# Designing a minibinder for a bacterial sulfotransferase family protein

The target is a bacterial sulfotransferase family protein.

Target sequence: MKRAEKTYIQRITSRIRSFRYSWKPFYRHCGLNRFDHPVHANANVPTIDARIAISHANRFLFVRIPKCANTTILSTLWLCENGMSPEDLASLPAQEQKKMMRKQNMMQLFSRPSELSSSAAQTVLKKYCKAVIVRNPFSRAASAYLHKFRNGNAAQKFGLPSNLSFAGFCDYLRDGGLHDDIHWMPQSHICPLPPGTMDFIGKMENLAIDLPRLTNIVYGRSATIFTRQHHTTQANNHLRELYGTHEKRRVAELYAEDFTCFGYQPDKLS

Starting binder: MRRRRSPEEVARRLARKYGDDARDYAKAFLEDVEDFDEPVTEETIEDFLRAYPFFSRRFAEAFIEELREE

Predicted starting complex, target first:
């Protein structure tokens, strides 16, 4: 199975890529701007395009939200798209497994909005299952902070102190940082469609039920979840430590649209 | 040996040399790699290009060239 996507896609799309890929991005003339809901003005359009996985074979569009079990979800959908189980993957040589499980290789089975003509985009909007899996905004903001700043070294990249507190992170978001990185950008602003037009909205807090439910809708069967080993921040264990009254209010205000659109309560940390 | 440029410095250099489109692509690429904790190498850039076939091939080539030490 090594490079099956390469054989199928590479021969045809390499020629198209060479012709279409001038230095100026193609997405300015098609793709996301054809979904009738413009990407948020402060969001980086190529970033949003890269987060969307379209299966034409199974007629769905999935929005990949960071800090919402994205690696596990993408790996599960990728196995389904290949007609594989986790056991089938485990039977391959270890180095082949490692290469196949790189996120960029998994995304080769899916299309981006920037690849769509206007008519194809309308077909996706009208006929495809449009799905997203989201997370409680309190937990997600905490997860991003713990991963990027407390347990990471992103502070210099954003011109922030190396010992950035969670309160300091919330201030940075209020003061213009909210769209500086996809990992803490509001989930409603990552979605290129109004959340009310989504056909499926799952929750990370209910992933064991919601992900098999999604696969049943789009693949015709409830798939075994392929849990991808990843560094966990264990953000839910830190919510009381991180959130005083002020931080809770700040995050509720900054992510107000996420609470409303996805049915989370802004007065409940989890 | 000269130190290699960080991926973030490469992105800033591409933005200065090629403008806002290069900045936008570099941001998308770096955020994508960070999501999976993958190293920035020629292989991960080539995998990215294969996964996102309508991204600029010139971006990938320019990023690889700037990533190499002078």
């Amino acid at each position: 199975m090594k490079r099956a996507e390469k054989t199928y896609i590479q021969r045809i799309t390499s020629r198209i890529r060479s012709f279409r890929y001038s230095w100026k991005p193609f997405y300015r003339h098609c793709g996301l701007n054809r979904f009738d809901h413009p990407v948020h003005a402060n969001a980086n359009v190529p970033t949003i395009d890269a987060r969307i996985a379209i299966s034409h074979a199974n007629r769905f569009l999935f929005v990949r939200i960071p800090k919402c079990a994205n690696t596990t979800i993408l790996s599960t959908l990728w196995l389904c798209e290949n007609g594989m189980s986790p056991e089938d993957l485990a039977s391959l040589p270890a180095q082949e497994q490692k290469k196949m499980m790189r996120k960029q290789n998994m995304m080769q089975l899916f299309s981006r909005p920037s690849e769509l003509s206007s008519s194809a985009a309308q077909t996706v909007l009208k006929k495809y299952c449009k799905a997203v899996i989201v997370r409680n905004p309190f937990s997600r903001a905490a997860s991003a902070y713990l991963h990027k700043f407390r347990n990471g070294n992103a502070a210099q990249k954003f011109g922030l102190p190396s010992n950035l507190s969670f309160a300091g992170f919330c201030d940075y978001l209020r003061d213009g940082g909210l769209h500086d990185d996809i990992h803490w950008m509001p989930q409603s602003h990552i979605c290129p469609l109004p959340p009310g037009t989504m056909d499926f909205i799952g929750k990370m807090e209910n992933l064991a039920i919601d992900l098999p439910r999604l696969t049943n809708i789009v693949y015709g069967r409830s798939a075994t979840i392929f849990t991808r080993q990843h560094h966990t921040t264990q953000a839910n264990n830190h919510l009381r430590e991180l959130y005083g009254t002020h931080e809770k209010r700040r995050v509720a205000e900054l992510y107000a649209e996420d609470f409303t659109c996805f049915g989370y309560q802004p007065d409940k940390l989890s | 040996m000269r130190r290699r440029r960080s991926p973030e410095e490469v992105a800033r250099r591409l933005a200065r040399k090629y403008g806002d489109d290069a900045r936008d692509y570099a941001k998308a690429f770096l955020e994508d790699v960070e999501d999976f904790d993958e190293p920035v190498t020629e292989e991960t850039i080539e995998d990215f290009l294969r996964a996102y076939p309508f991204f600029s091939r010139r971006f990938a080539e320019a990023f690889i060239e700037e990533l190499r030490e002078e």

Every structure and outcome here is a computed prediction, not an experimental measurement.

## Ala28 to Ile, Glu38 to Arg, Arg58 to Glu

Do these mutations hurt binding? Yes, predicted binding suffers badly, and the starting design remains the current lead.

Binder Ala28, in helix 2, sits against target Pro46 and Thr47, where Ile may be too bulky. Loop residue Glu38 lies beside target Arg102 and Lys103, which could repel Arg. Arg58, in helix 4, rests on target Trp23. The candidate has no reliable placement, so these explanations are tentative.

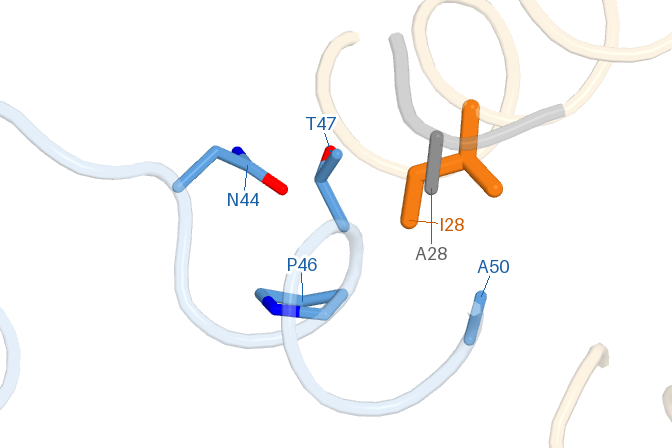
Ala28 to Ile near target Pro46 and Thr47, with the old side chain gray, the new one orange and target residues blue. Here and below, any dashes link polar atoms that lie close in one sampled model; the text counts only contacts that most of the models share.

## Phe36 to Leu, Tyr52 to Asn, Phe54 to Ile

Do these mutations make the association less stable? No, it is predicted to become more stable, and this candidate becomes the current lead.

Three aromatic side chains shrink and the binder shifts. In helix 2, Phe36 contacts target Thr71, Leu74 and Lys103, whereas Leu only grazes Gln104. In the loop after helix 3, Asn52 keeps target Ala50 but gives up Met107 and Arg112, while Ile54 keeps Ser114 and trades Glu115 for Phe26. Binder Asp35 gains a salt bridge to target Lys103. Smaller residues may let the binder settle better, though no single mutation can take the credit.

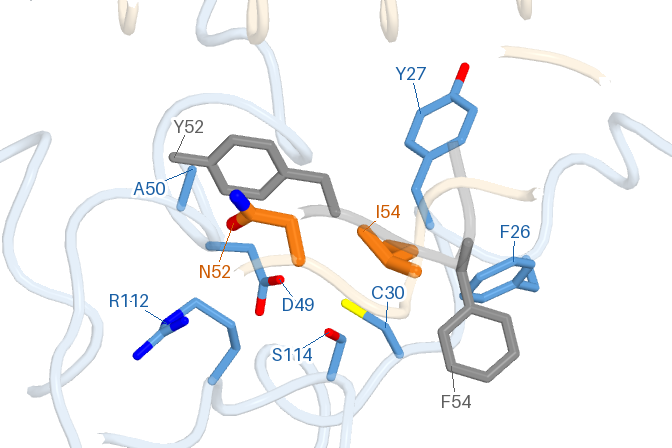
Phe54 to Ile and Tyr52 to Asn, with target Phe26, Ala50, Arg112 and Ser114.

## Leu14 to Val, Lys17 to Glu, Asn52 to Lys

Will these mutations let the binder engage more strongly? No, predicted engagement is far weaker, so they are dropped.

Binder positions 14 and 17, in helix 1, have no lasting target contact before or after. Asn52 touches target Ala50, but Lys puts a positive charge near target Arg112, and the binder moves. Repulsion is plausible, although the helix 1 mutations could also matter.

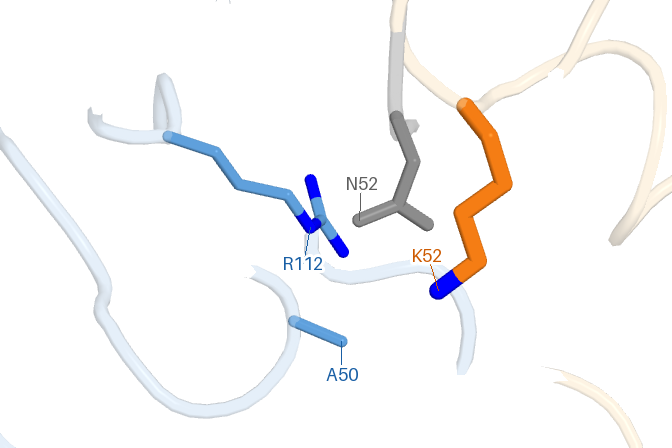
Asn52 to Lys, with target Ala50 and Arg112.

## Pro39 to Glu

Does this mutation hurt binding? No, it is predicted to help, and the candidate becomes the current lead.

Neither residue at this binder loop position holds a steady target contact, so the effect looks indirect. The pose changes: binder Asp32 gains a salt bridge to target Arg51, Val33 meets Gln104, and Glu8 meets Lys157. Salt bridges from binder Glu34 to Lys157 and Asp35 to Lys103 disappear. Removing proline's backbone constraint may help helix 2 reseat itself.

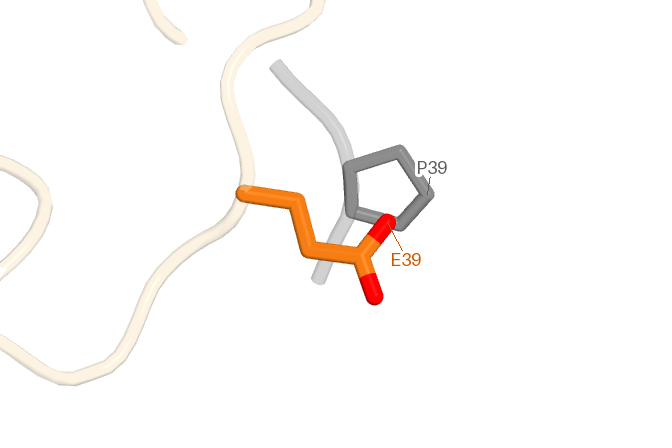
Pro39 to Glu, with the old binder laid onto the new pose and no target residue close enough to draw.

## Asp35 to Ile

Does this mutation make the association less stable? Yes, it is predicted to be far less stable, and the lead stands.

Binder Asp35, in helix 2, forms salt bridges with target Arg51 and Arg64, hydrogen bonds to Asn70, and nestles against Pro66 and His183. With Ile, no dependable pose emerges. A hydrocarbon side chain probably leaves those charged and polar groups without a partner.

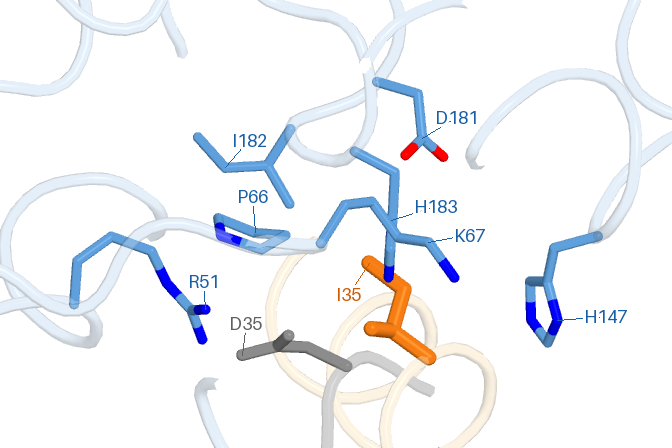
Asp35 to Ile, laid onto the earlier design's pose, with target Arg51, Pro66 and His183.

## Thr44 to Gln

Will this mutation let the binder engage more strongly? No, modelled engagement is much weaker, and Thr stays.

Binder Thr44, in helix 3, just brushes target Gln104, and Gln adds only a faint touch on Arg102. These contacts do not explain the loss. The binder does shift, however, and its Glu34 loses a hydrogen bond to target His147 while gaining a salt bridge to Lys157.

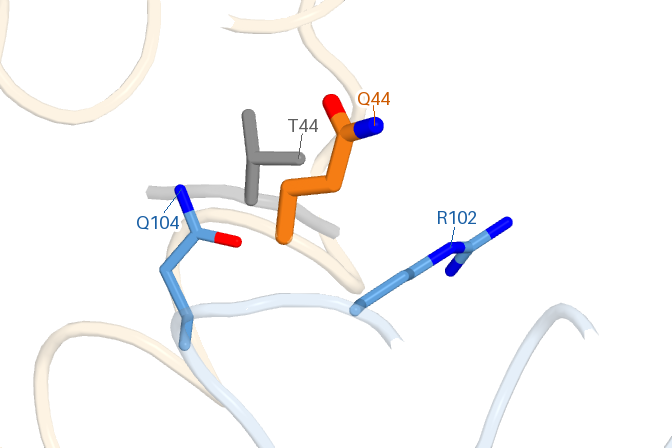
Thr44 to Gln, with target Arg102 and Gln104.

## Asp32 to Trp

Does this mutation hurt binding? Yes, predicted binding drops sharply, and Asp is kept.

Binder Asp32 shares target Arg51 and Arg64 with Asp35, one helical turn away, and hydrogen bonds to Gln104. Trp lies against target Gln104 and Met107 but cannot form salt bridges. Its added surface apparently fails to repay the lost charge pairing.

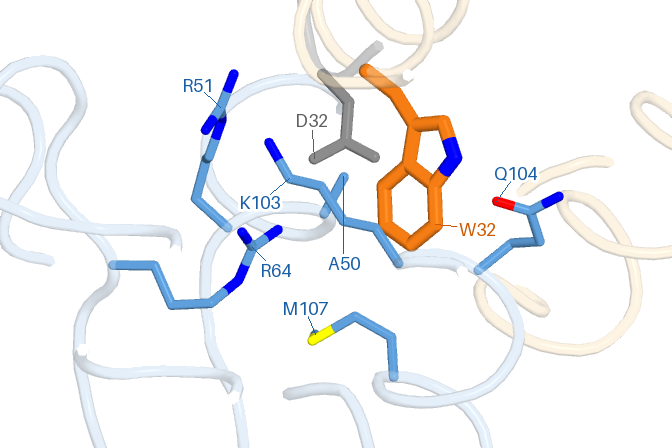
Asp32 to Trp, with target Arg51, Arg64, Gln104 and Met107.

## Pro53 to Leu, Ile54 to Val, Arg58 to Lys

Do these mutations make the association less stable? Yes, computed stability falls steeply, and the lead is unchanged.

Binder Leu53 touches target Glu115, as Pro does. Val54 leaves the Phe26 and Ser114 contacts of Ile for target Asp49, and Lys58 reaches target Trp23 where Arg only skims Lys24. The binder shifts, and its Asp32 loses the hydrogen bond to Gln104. A looser loop with less hydrophobic reach could be responsible, but the effects cannot be separated.

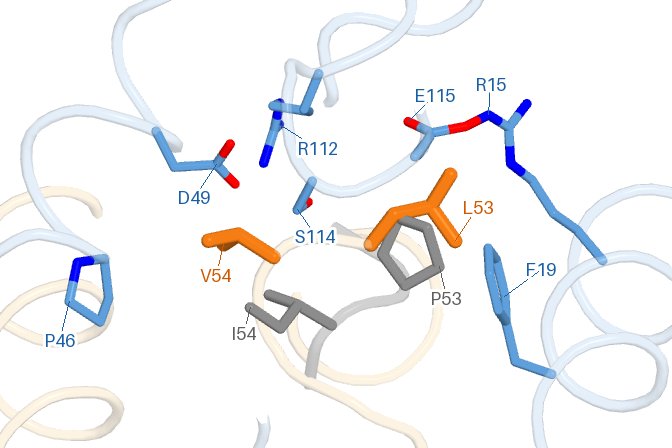
Ile54 to Val and Pro53 to Leu, with target Asp49, Ser114 and Glu115.

## Lys27 to Glu, Glu31 to Trp, Glu38 to Arg

Will these mutations let the binder engage more strongly? No, predicted engagement is far weaker, and all are discarded.

In helix 2, binder Lys27 hydrogen bonds to the backbone of target Asp180, and Glu31 to Thr47 and the Ile182 backbone. Binder Glu38 forms a salt bridge with target Lys103. The candidate cannot be placed with confidence. Both charge reversals would put like charges together, and Trp may crowd a polar site, so there are several suspects.

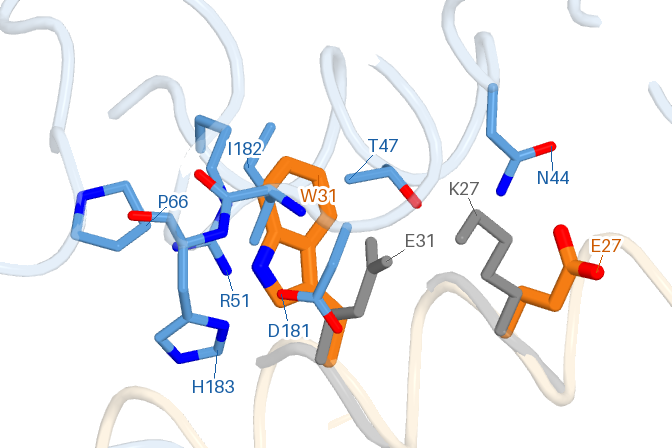
Glu31 to Trp and Lys27 to Glu, laid onto the earlier design's pose, with target Asn44, Thr47, Asp181 and Ile182.

## Phe29 to His, Asp47 to Thr, Arg58 to Thr

Do these mutations hurt binding? Yes, the predicted damage is large, and the lead holds.

Binder Phe29 and Arg58 make only glancing contact with target Gln104 and Lys24, respectively. Asp47, in helix 3, forms a salt bridge with target Arg102 that Thr cannot make. That loss may matter, as might disturbing the binder's fold at Phe29, but without a trustworthy pose the cause stays open.

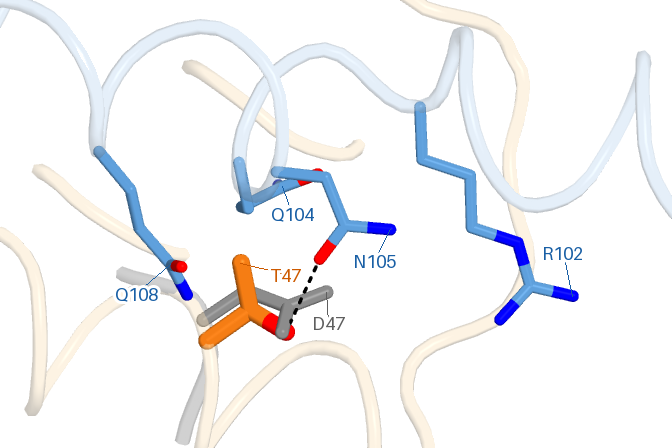
Asp47 to Thr, with target Arg102, Gln104 and Asn105.

## Asp35 to Asn, Ala51 to Leu, Pro53 to Ser

Do these mutations make the association less stable? Yes, it is predicted to be much less stable, and none is kept.

No convincing pose is found. Asn resembles binder Asp35 in shape but lacks the charge that pairs with target Arg51 and Arg64. This fits the Ile result without isolating the cause: Leu may overfill the space that binder Ala51 occupies beside target Met107 and Gln108, and Ser may loosen the loop near target Glu115.

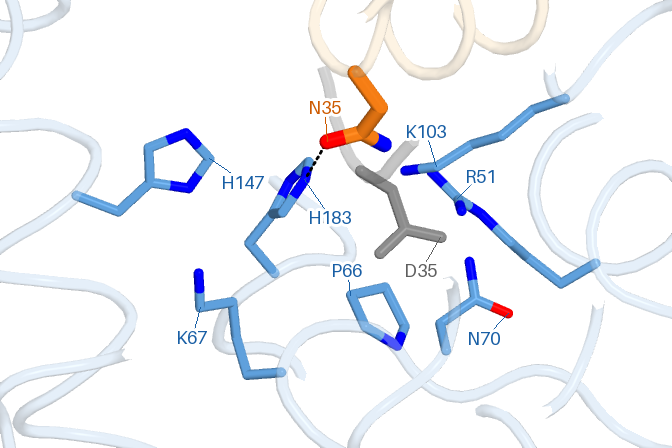
Asp35 to Asn, with target Arg51, Asn70 and His183.

## Asp21 to Ala

Will this mutation let the binder engage more strongly? No, it is predicted to engage about as strongly, so the lead stays.

Binder Asp21, early in helix 2, lightly touches target Tyr27, while Ala rests against Trp23. This position seems peripheral, with no salt bridge or hydrogen bond to the target at stake.

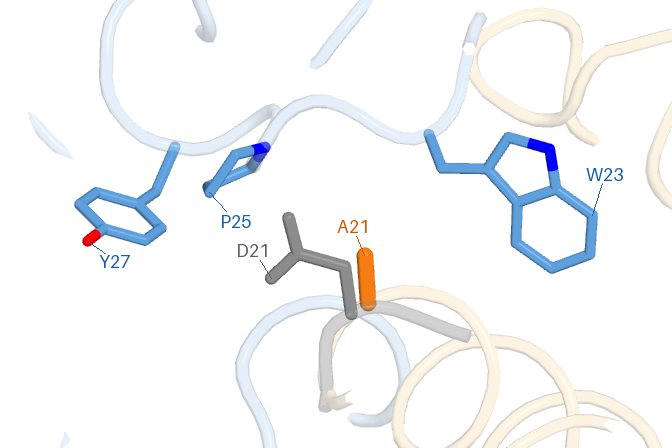
Asp21 to Ala, with target Trp23, Pro25 and Tyr27.

## Glu34 to Tyr, Leu36 to Ser, Ile54 to Met

Do these mutations hurt binding? Yes, modelled binding is far worse, and they are set aside.

Binder Glu34, in helix 2, hydrogen bonds to target His147 and forms a salt bridge with Lys148. Tyr still touches Lys148 but loses both side-chain interactions. In the lead, binder Leu36 lies against target Leu74, Lys103 and Gln104, whereas Ser scarcely reaches Lys103. Met54 keeps target Ser114 but loses Phe26. Polar and hydrophobic losses may both contribute.

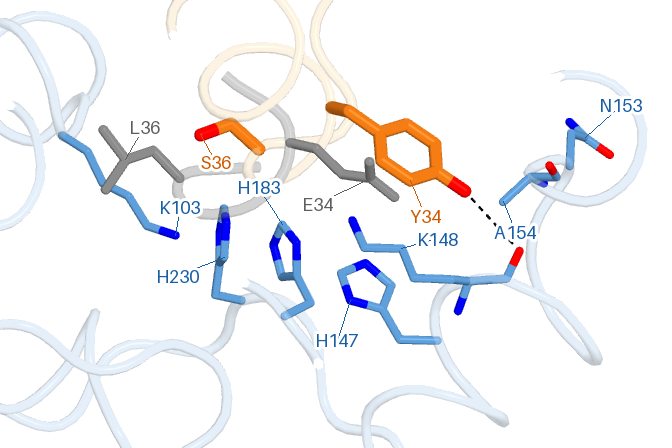
Glu34 to Tyr and Leu36 to Ser, with target Lys103, His147, Lys148 and Ala154.

## Glu34 to Ile

Does this mutation make the association less stable? Yes, predicted stability falls a long way, and Glu stays.

Ile keeps none of the binder glutamate's contacts with target His147, Lys148 and His183. The binder shifts, and its Asp35 loses the salt bridge to target Arg64, as also happens in the Tyr34 candidate. Glu34 may therefore help position its neighbor, despite sitting near the like charge of target Asp181.

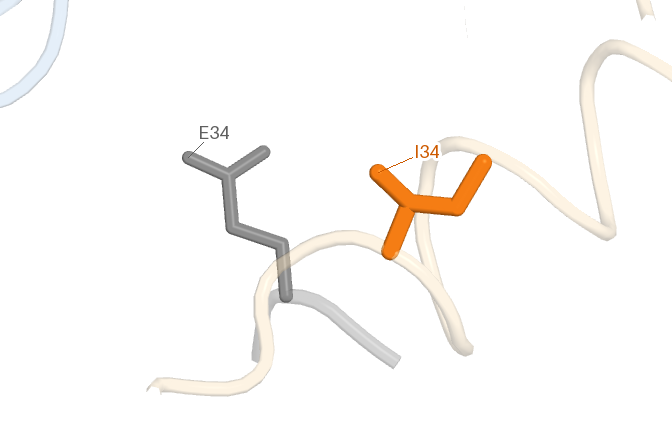
Glu34 to Ile, with the old binder laid onto the new pose and no target residue near enough to draw.

## Tyr18 to Phe

Will this mutation let the binder engage more strongly? No, computed engagement is far weaker, and Tyr is retained.

Binder Tyr18, in helix 1, has no persistent target contact, while Phe meets target Trp23. That local gain does not explain the result. The pose shifts, however, and binder Glu34 loses its hydrogen bond to target His147, suggesting an indirect cost.

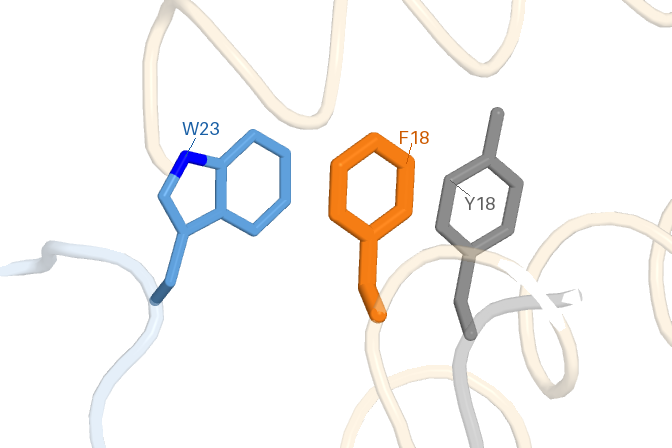
Tyr18 to Phe, with target Trp23.

## Tyr25 to Leu

Does this mutation hurt binding? Yes, predicted binding is worse, and the lead is unchanged.

Binder Tyr25, in helix 2, rests on target Pro46. Leu keeps that contact and adds target Tyr27, but binder Glu31 and Val33 lose touch with target Asp181 and Gln104, respectively. An aromatic ring may suit the proline better, though the contacts do not settle this.

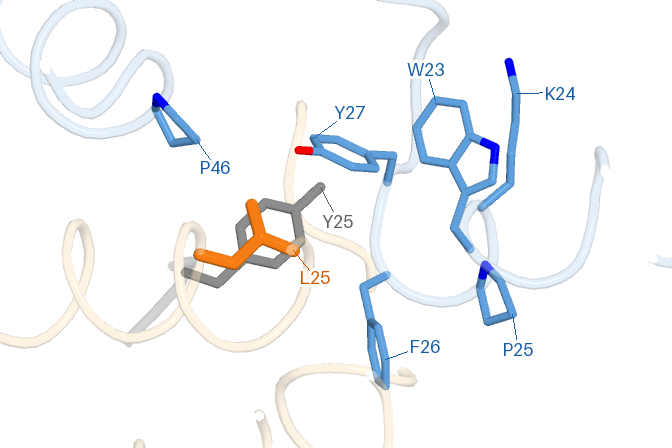
Tyr25 to Leu, with target Tyr27 and Pro46.

## The resulting design

The best design carries Phe36 to Leu, Pro39 to Glu, Tyr52 to Asn and Phe54 to Ile. It is predicted to bind far better than the start, with a confidently modelled interface.

Final binder: MRRRRSPEEVARRLARKYGDDARDYAKAFLEDVEDLDEEVTEETIEDFLRANPIFSRRFAEAFIEELREE

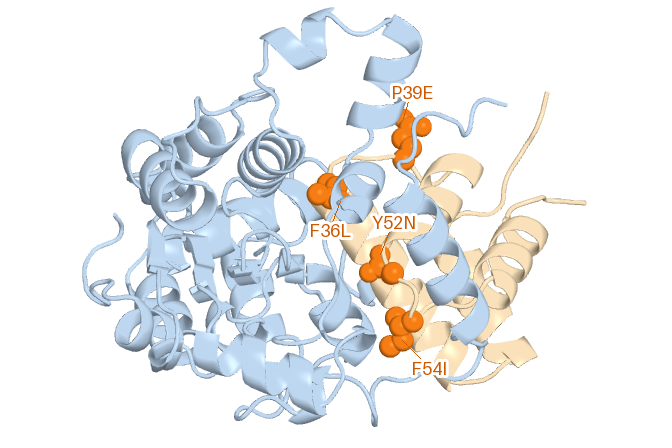
The whole final complex, with the target pale blue, the binder pale orange and the side chains that differ from the start as orange spheres.

## What this target wants

Above all, the predictions favor acidic side chains on binder helix 2: Asp32 and Asp35 facing target Arg51 and Arg64, and Glu34 facing His147 and Lys148. A hydrophobic replacement at any one of these carries a large predicted cost.

The support for other positions comes from combined mutations and is less certain. Binder Lys27 and Glu31 supply hydrogen bonds around target Thr47 and Asp180 to Ile182, while Glu38 and Asp47 pair with target Lys103 and Arg102. Small alanines fit binder positions 28 and 51, and mid-sized hydrophobic residues suit 36 and 54, near target Leu74 and Phe26.

Single mutations also favor Tyr25 against target Pro46, along with binder Tyr18, Thr44 and Glu39, which seem to act through the overall pose. Binder position 21 tolerates Ala. The predictions argue against positive charges at binder positions 38 and 52, and against trading the central salt bridges for hydrophobic bulk.